# Recognizing a putative restriction endonuclease domain

The site on this putative restriction endonuclease domain-containing protein, from Streptomycetaceae, poses a mixed chemical problem. A helix and an exposed strand offer nonpolar side chains and backbone hydrogen-bonding groups, with charges of both signs close by. A 65-residue minibinder has to accommodate them together.

Target: MTAIDDRAIQLFEQLEVPEGYKAELLRGDIVMMAGSDWVHNKIVQSVADQIPPARWDRLQTQDIAIPGEASEPQPGLVVLDPAAFEGPGRLIPAPAVTLVLEVVSRNSVDRDYRLKRSIYAAGGVPAYLVIDPLSGRCVLFTEPAGVGAAADYRVERISKFEEPIPLESLDVTLETSSFRTQP

Starting binder: MEKTKIKELQELFREAFKLKREERGQPELVIKRPNFDKLEELVKEWKRNGGSIEVVKKFLELARD

A model of the two together, with the target as the first chain:
Amino acid sequence: MTAIDDRAIQLFEQLEVPEGYKAELLRGDIVMMAGSDWVHNKIVQSVADQIPPARWDRLQTQDIAIPGEASEPQPGLVVLDPAAFEGPGRLIPAPAVTLVLEVVSRNSVDRDYRLKRSIYAAGGVPAYLVIDPLSGRCVLFTEPAGVGAAADYRVERISKFEEPIPLESLDVTLETSSFRTQP
Amino acid sequence: MEKTKIKELQELFREAFKLKREERGQPELVIKRPNFDKLEELVKEWKRNGGSIEVVKKFLELARD
Repeated sequence: MTAIDDRAIQLFEQLEVPEGYKAELLRGDIVMMAGSDWVHNKIVQSVADQIPPARWDRLQTQDIAIPGEASEPQPGLVVLDPAAFEGPGRLIPAPAVTLVLEVVSRNSVDRDYRLKRSIYAAGGVPAYLVIDPLSGRCVLFTEPAGVGAAADYRVERISKFEEPIPLESLDVTLETSSFRTQP
Repeated sequence: MEKTKIKELQELFREAFKLKREERGQPELVIKRPNFDKLEELVKEWKRNGGSIEVVKKFLELARD
């Protein structure tokens, strides 16, 4: 971690985000954006409803810490074992996370499919699920490896909306027939 | 960064988002490394000029880069 990375983290953690917006730190870049639309929100809600709350925490608006990547993303959904983390503060460390979900929007295509894929892989997040209403498909990335820009997932499983998605790490098969496209 | 400078930065962000909605229609801002030194310089200029709209427009240009 460089001195520039430390400055980015310190500035980011002290910023107050305007109401109606969210902010993420992604490899030293601060990205602030308007809140999600109803298609995004419906997809996130549907996924969270299908993951058993007795077994898993399913957290929206939850920041993750990946300090080795100068990153504090806020994914659409964070799924973790309730016993994996207990502590004060805004951040959950990436090693405690079992699955991360992002829902693609027009402004986030490159970020979700490339930048965040590499960041979550470098953080060791075992499963990264990308749901893409623009193209009507889902991509499940598993088996993370590496650090930095070279980090990636070794396995990629693509399915279309309406096809169920096995989330083996959660012992859940996710139904996707209710996901709407947003071409 | 001192608490006073942070408050000034937050106000600059609020003005930049307001202008972006009105003029560009894009609700997203990106501040790239290593532009933090330029950001600090811009905050000083903003404070010196009484929070002028021209400085906020410069901030929007910086945030796009």

All structures and binding outcomes here are computed predictions, with no measurements behind them. Each mutant is built from and compared with the incumbent, the best design so far. Residues belong to the binder unless assigned to the target.

## Glu28Leu and Lys32Arg

Leucine in place of Glu28, with arginine in place of Lys32, may render the binder more potent than the starting design, by prediction. Position 28, on the binder's strand, trades a salt bridge to target Arg111 and contact with Val31 for packing against target Met33. In the following loop, Arg32 gains a salt bridge to target Asp29. Either change could explain the gain, and both are kept.

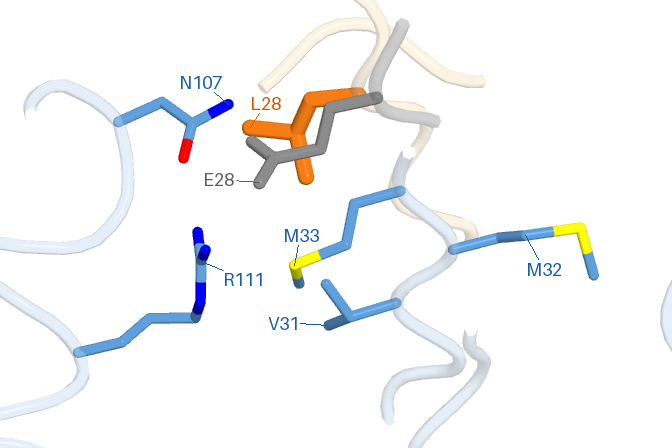
Leucine in place of Glu28 near target Val31, Met33 and Arg111, with the old side chain gray, the new orange and target residues blue. Only one of the repeated predictions is pictured each time, with dashes for its possible hydrogen bonds; the text goes by what most predictions agree on, which may be fewer bonds.

## Phe13Tyr and Asp37Val

As long as tyrosine in place of Phe13 and valine in place of Asp37 are included, the binder is predicted to fall far below the incumbent. No reliable pose emerges. Tyrosine brings a hydroxyl to a first-helix position that lay against target Leu15 and Met32, while valine removes the second helix's Asp37 bridge to target Arg7.

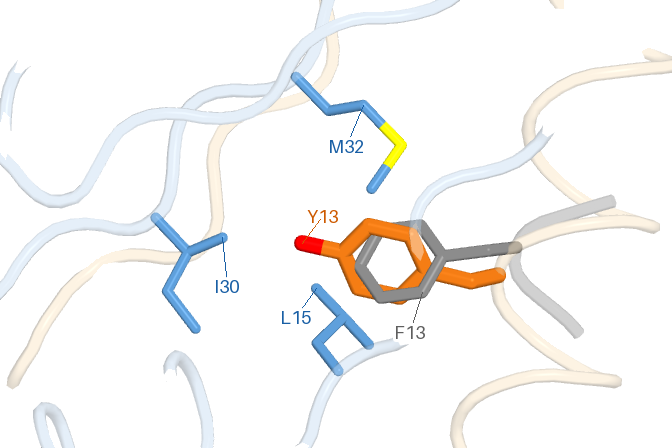
Tyrosine in place of Phe13, with target Leu15, Ile30 and Met32.

## Ile31Met and Arg32Glu

What methionine in place of Ile31 and glutamate in place of Arg32 produce is weaker predicted binding. Met31 preserves the backbone hydrogen bond to target Ile30, but Glu32 sets a negative charge beside target Asp29, making repulsion the likelier cause. Phe36 also loses contact with target Arg7.

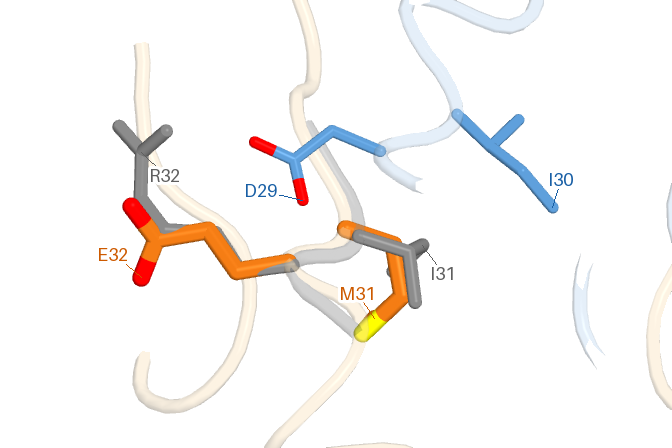
Methionine in place of Ile31 and glutamate in place of Arg32, with target Asp29 and Ile30.

## Ile6Met, Gln10Asn and Arg33Lys

The binder bearing methionine in place of Ile6, asparagine in place of Gln10 and lysine in place of Arg33 outperforms the incumbent in prediction. Flexible Met6 reaches target Leu11 and Leu15 as well as Gln14. Asn10 hydrogen-bonds to the target backbone at Gln14 in addition to Glu16, and Arg14 gains a bridge to that glutamate. Lys33 preserves arginine's contacts, including the bridge to target Asp5, so the benefit plausibly comes from the first helix. All three are kept.

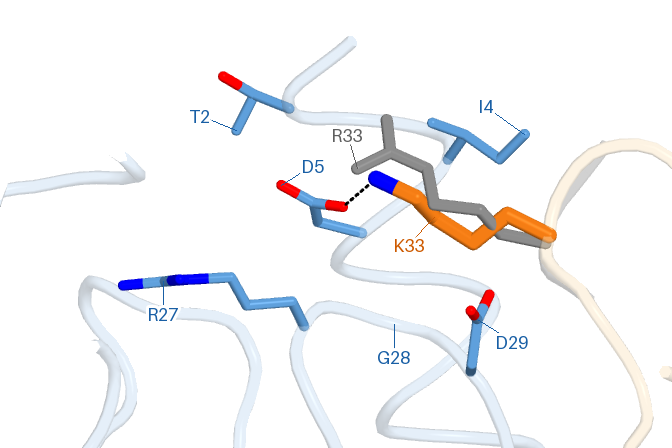
Lysine in place of Arg33, with target Ile4, Asp5, Gly28 and Asp29.

## Leu9Val, Pro27Ile, Ile31His and Glu40Gln

Valine in place of Leu9, isoleucine in place of Pro27, histidine in place of Ile31 and glutamine in place of Glu40 may leave predicted binding far weaker. The shorter Val9 only grazes target Leu11 and Leu15, and Ile27 loses proline's packing and backbone bond with target Ala34. His31 keeps its backbone pairing, but Gln40 and Lys33 lose bridges to target Arg7 and Asp5, respectively.

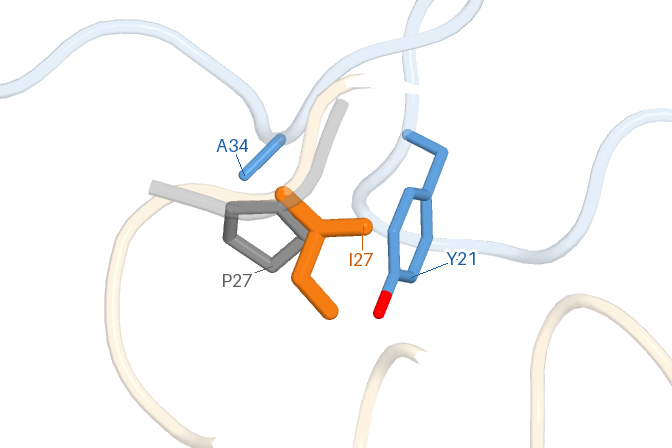
Isoleucine in place of Pro27, with target Tyr21 and Ala34.

## Leu9Asp, Phe13Leu, Leu29Met and Phe36His

With aspartate in place of Leu9, leucine in place of Phe13, methionine in place of Leu29 and histidine in place of Phe36, the binder is expected to underperform badly. Its placement becomes uncertain. Asp9 puts a charge where leucine met target Leu11 and Leu15, and His36 adds polarity where phenylalanine covered target Ala8, Leu11 and Ile30. These seem harsher than the two nonpolar exchanges, though none is isolated.

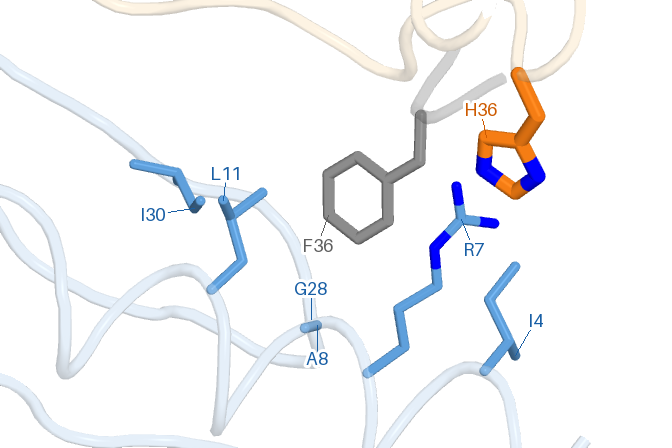
Histidine in place of Phe36, overlaid on the earlier design's pose, with target Arg7, Ala8, Leu11 and Ile30.

## Ile31Lys, Lys33Asp and Asp37Tyr

What lysine in place of Ile31, aspartate in place of Lys33 and tyrosine in place of Asp37 produce is much weaker predicted binding. The model finds no dependable arrangement. In the old pose, Asp33 would face the like charge of target Asp5, Tyr37 could not form a salt bridge with target Arg7, and Lys31 would bring charge beside target Ile30.

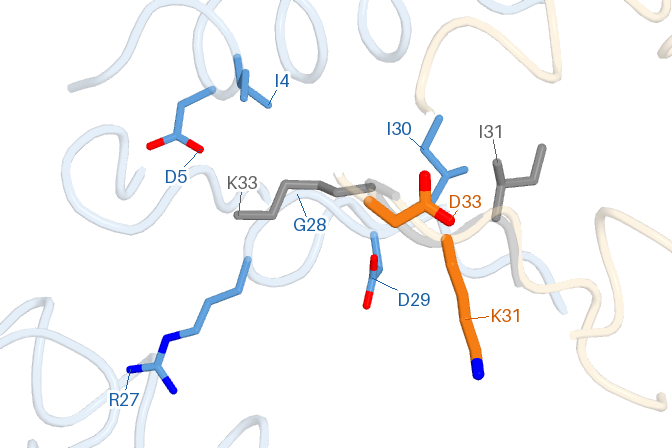
Aspartate in place of Lys33 and lysine in place of Ile31, with target Asp5, Asp29 and Ile30.

## Phe13Tyr and Leu39Arg

The binder bearing tyrosine in place of Phe13 and arginine in place of Leu39 falls far short of the incumbent in prediction. Again there is no trustworthy pose. Two such results with Tyr13 suggest that its hydroxyl suits target Leu15 and Met32 poorly. However, Leu39 hardly meets target Leu11, and arginine there might instead disturb the binder's fold.

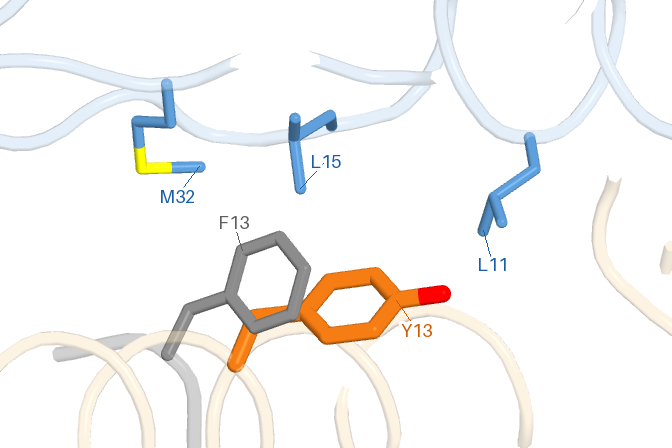
Tyrosine in place of Phe13, with target Leu11, Leu15 and Met32.

## Leu9Arg, Leu29Gln and Phe36Tyr

Arginine in place of Leu9, glutamine in place of Leu29 and tyrosine in place of Phe36 may render the binder far less potent, as modelled. Its position is unresolved. All three add polarity: beside the target's Leu11 and Leu15, on the strand that pairs with its Met32, and against its helix, respectively.

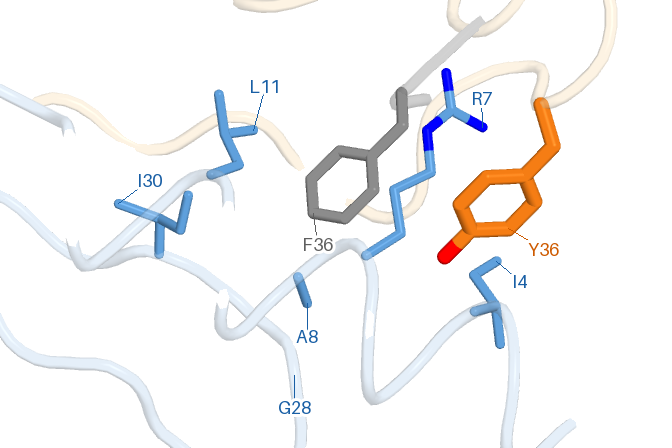
Tyrosine in place of Phe36, overlaid on the earlier design's pose, with target Arg7, Ala8, Leu11 and Gly28.

## Leu9Arg, Leu29Gln and Glu40Gln

As long as it includes arginine in place of Leu9 and glutamine in place of both Leu29 and Glu40, the binder is predicted to trail far behind. The pose is unreliable even with Phe36 intact, casting suspicion on the recurring Arg9 and Gln29, although Gln40 also removes a charge partner for target Arg7.

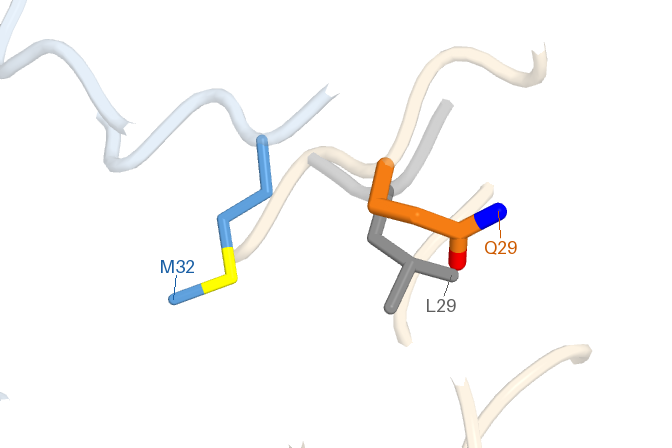
Glutamine in place of Leu29, with target Met32.

## Arg14Lys, Phe17Tyr and Arg32Gly

What lysine in place of Arg14, tyrosine in place of Phe17 and glycine in place of Arg32 produce is far weaker computed binding. Lys14 loses the bridge to target Glu16, and Gly32 scarcely reaches target Asp29. Tyr17 gains a hydrogen bond to the backbone of target Ala34 but leaves Pro18. Met6 and Leu9 both lose target Leu15, suggesting a displaced first helix.

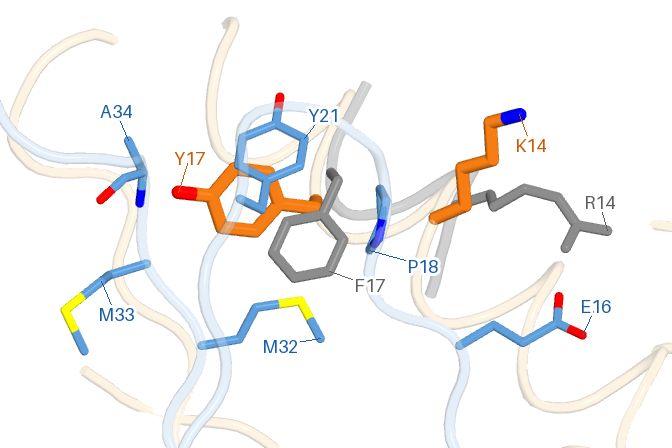
Tyrosine in place of Phe17 and lysine in place of Arg14, with target Glu16, Pro18, Tyr21 and Ala34.

## Phe17Val and Gln26Asp

The binder bearing valine in place of Phe17 and aspartate in place of Gln26 is predicted to outperform the incumbent. Val17 keeps target Pro18 and Tyr21 but gives up Met32. Loop residue Asp26 hydrogen-bonds to target Asn107, which glutamine engaged through its backbone. Pro27 switches its backbone bond from target Ala34 to Tyr21. These trades do not clearly explain the gain. Both replacements are kept.

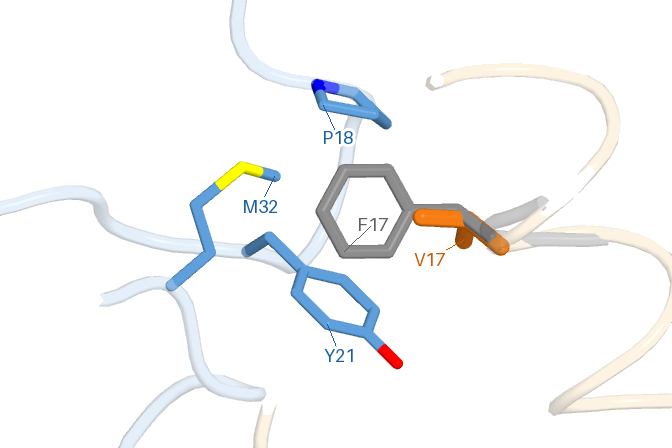
Valine in place of Phe17, with target Pro18, Tyr21 and Met32.

## Arg21Glu, Asp26Ser and Phe36Leu

Glutamate in place of Arg21, serine in place of Asp26 and leucine in place of Phe36 may make the binder much less potent in prediction. Glu21 exchanges a hydrogen bond to the backbone of target Glu19 for one to Tyr21, while Ser26 loses the bond to target Asn107. Leu36 retains target Arg7 and Leu11 but misses Ala8 and Ile30, apparently too small to cover both helix and strand.

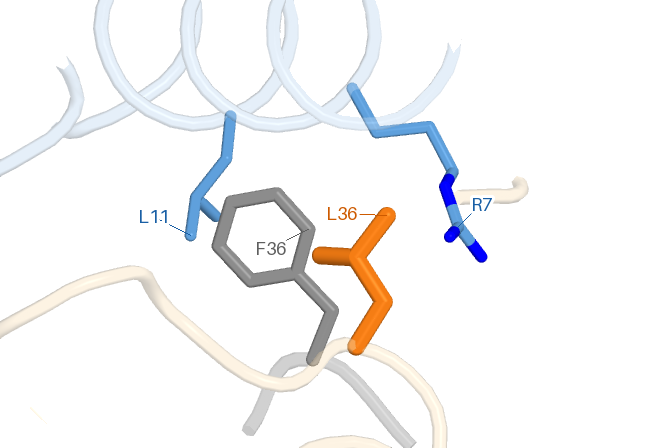
Leucine in place of Phe36, with the old binder overlaid on the new pose, beside target Arg7 and Leu11.

## Phe13Leu, Arg21Phe, Leu28Ile and Pro34Glu

Given leucine in place of Phe13, phenylalanine in place of Arg21, isoleucine in place of Leu28 and glutamate in place of Pro34, the binder is expected to outbind the incumbent. Leu13 adds target Pro18 to Leu15 and Met32, and strand-favoring Ile28 settles against target Val31 and Met33, which leucine had been only brushing. Leu29 and Ile31 now pack against target Met32, and Pro27 regains its bond to target Ala34. Phe21 and Glu34 make no lasting contact, so closer nonpolar packing is the plausible cause. All four are kept.

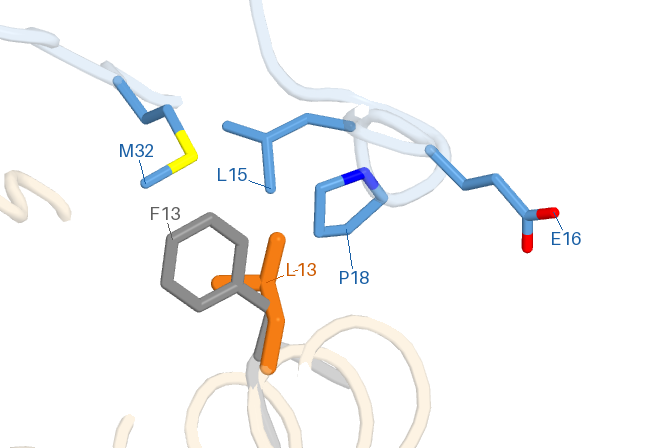
Leucine in place of Phe13, with target Leu15, Pro18 and Met32.

## Val30Thr and Phe36Tyr

What threonine in place of Val30 and tyrosine in place of Phe36 produce is weaker predicted binding. Tyr36 keeps the ring's contacts and adds a hydrogen bond to the backbone of target Gly28. Yet the more polar Thr30 and nearby Ile28 both lose their hold on target Val31, and Ile31 leaves target Met32. Looser strand packing seems to outweigh the new bond.

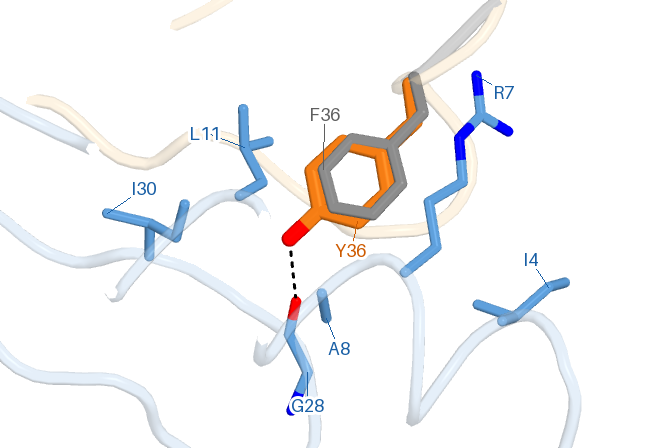
Tyrosine in place of Phe36, with target Arg7, Ala8, Leu11 and Gly28.

## Pro27Met, Leu29Tyr and Ile31Tyr

The binder bearing methionine in place of Pro27 and tyrosine in place of both Leu29 and Ile31 greatly underperforms the incumbent in prediction. Backbone bonds to target Ala34 and Met32 shift from positions 27 and 29 to 26 and 28. Met27 and Tyr29 now meet target Val31, while Tyr31 leaves target Met32 for Ala8 and Ile30. The bulkier side chains appear to push the strand out of register.

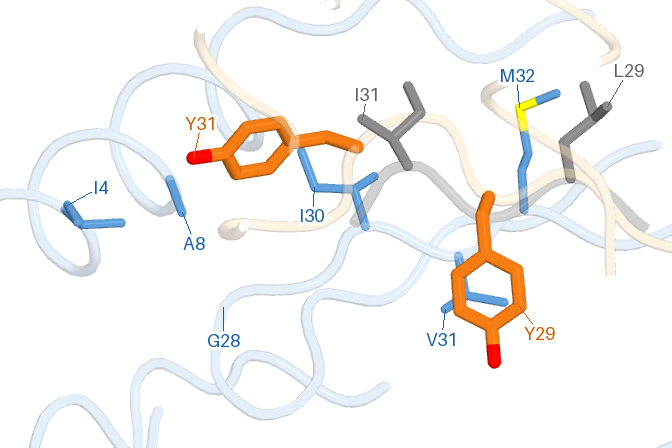
Tyrosine in place of Ile31 and Leu29, with target Ala8, Ile30, Val31 and Met32.

## What the target asks of a binder

The best design is the mutant that introduces Leu13, Phe21, Ile28 and Glu34. It has a confidently modelled interface and is predicted to bind far better than the start.

Final binder: MEKTKMKELNELLREAVKLKFEERGDPILVIRKENFDKLEELVKEWKRNGGSIEVVKKFLELARD

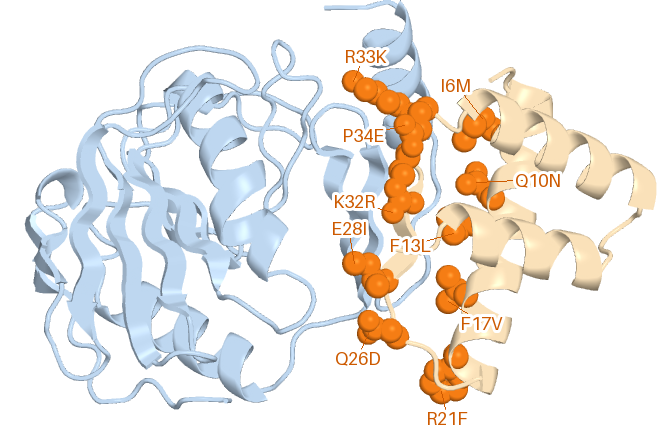
The final complex, with the target pale blue, the binder pale orange and side chains that differ from the start as orange spheres.

Because replacements come in groups, individual preferences remain inferences. The predictions favor aliphatic side chains at 6, 9, 13 and 17 against target Leu11, Leu15, Pro18 and Tyr21. They favor Pro27 leading into a nonpolar strand at 28 to 31, paired with the target backbone and packed against its Val31, Met32 and Met33, and phenylalanine at 36 against the target helix.

Around this core, they favor positive charges at 14, 32 and 33 near target Glu16, Asp29 and Asp5, and acids at 37 and 40 for target Arg7. Asn10 supplies hydrogen bonds to the target backbone, and Asp26 one to target Asn107. They disfavor charge or shortening at 9, tyrosine at 13, acids at 32 or 33, a smaller side chain at 36, and polar or bulky replacements along the strand.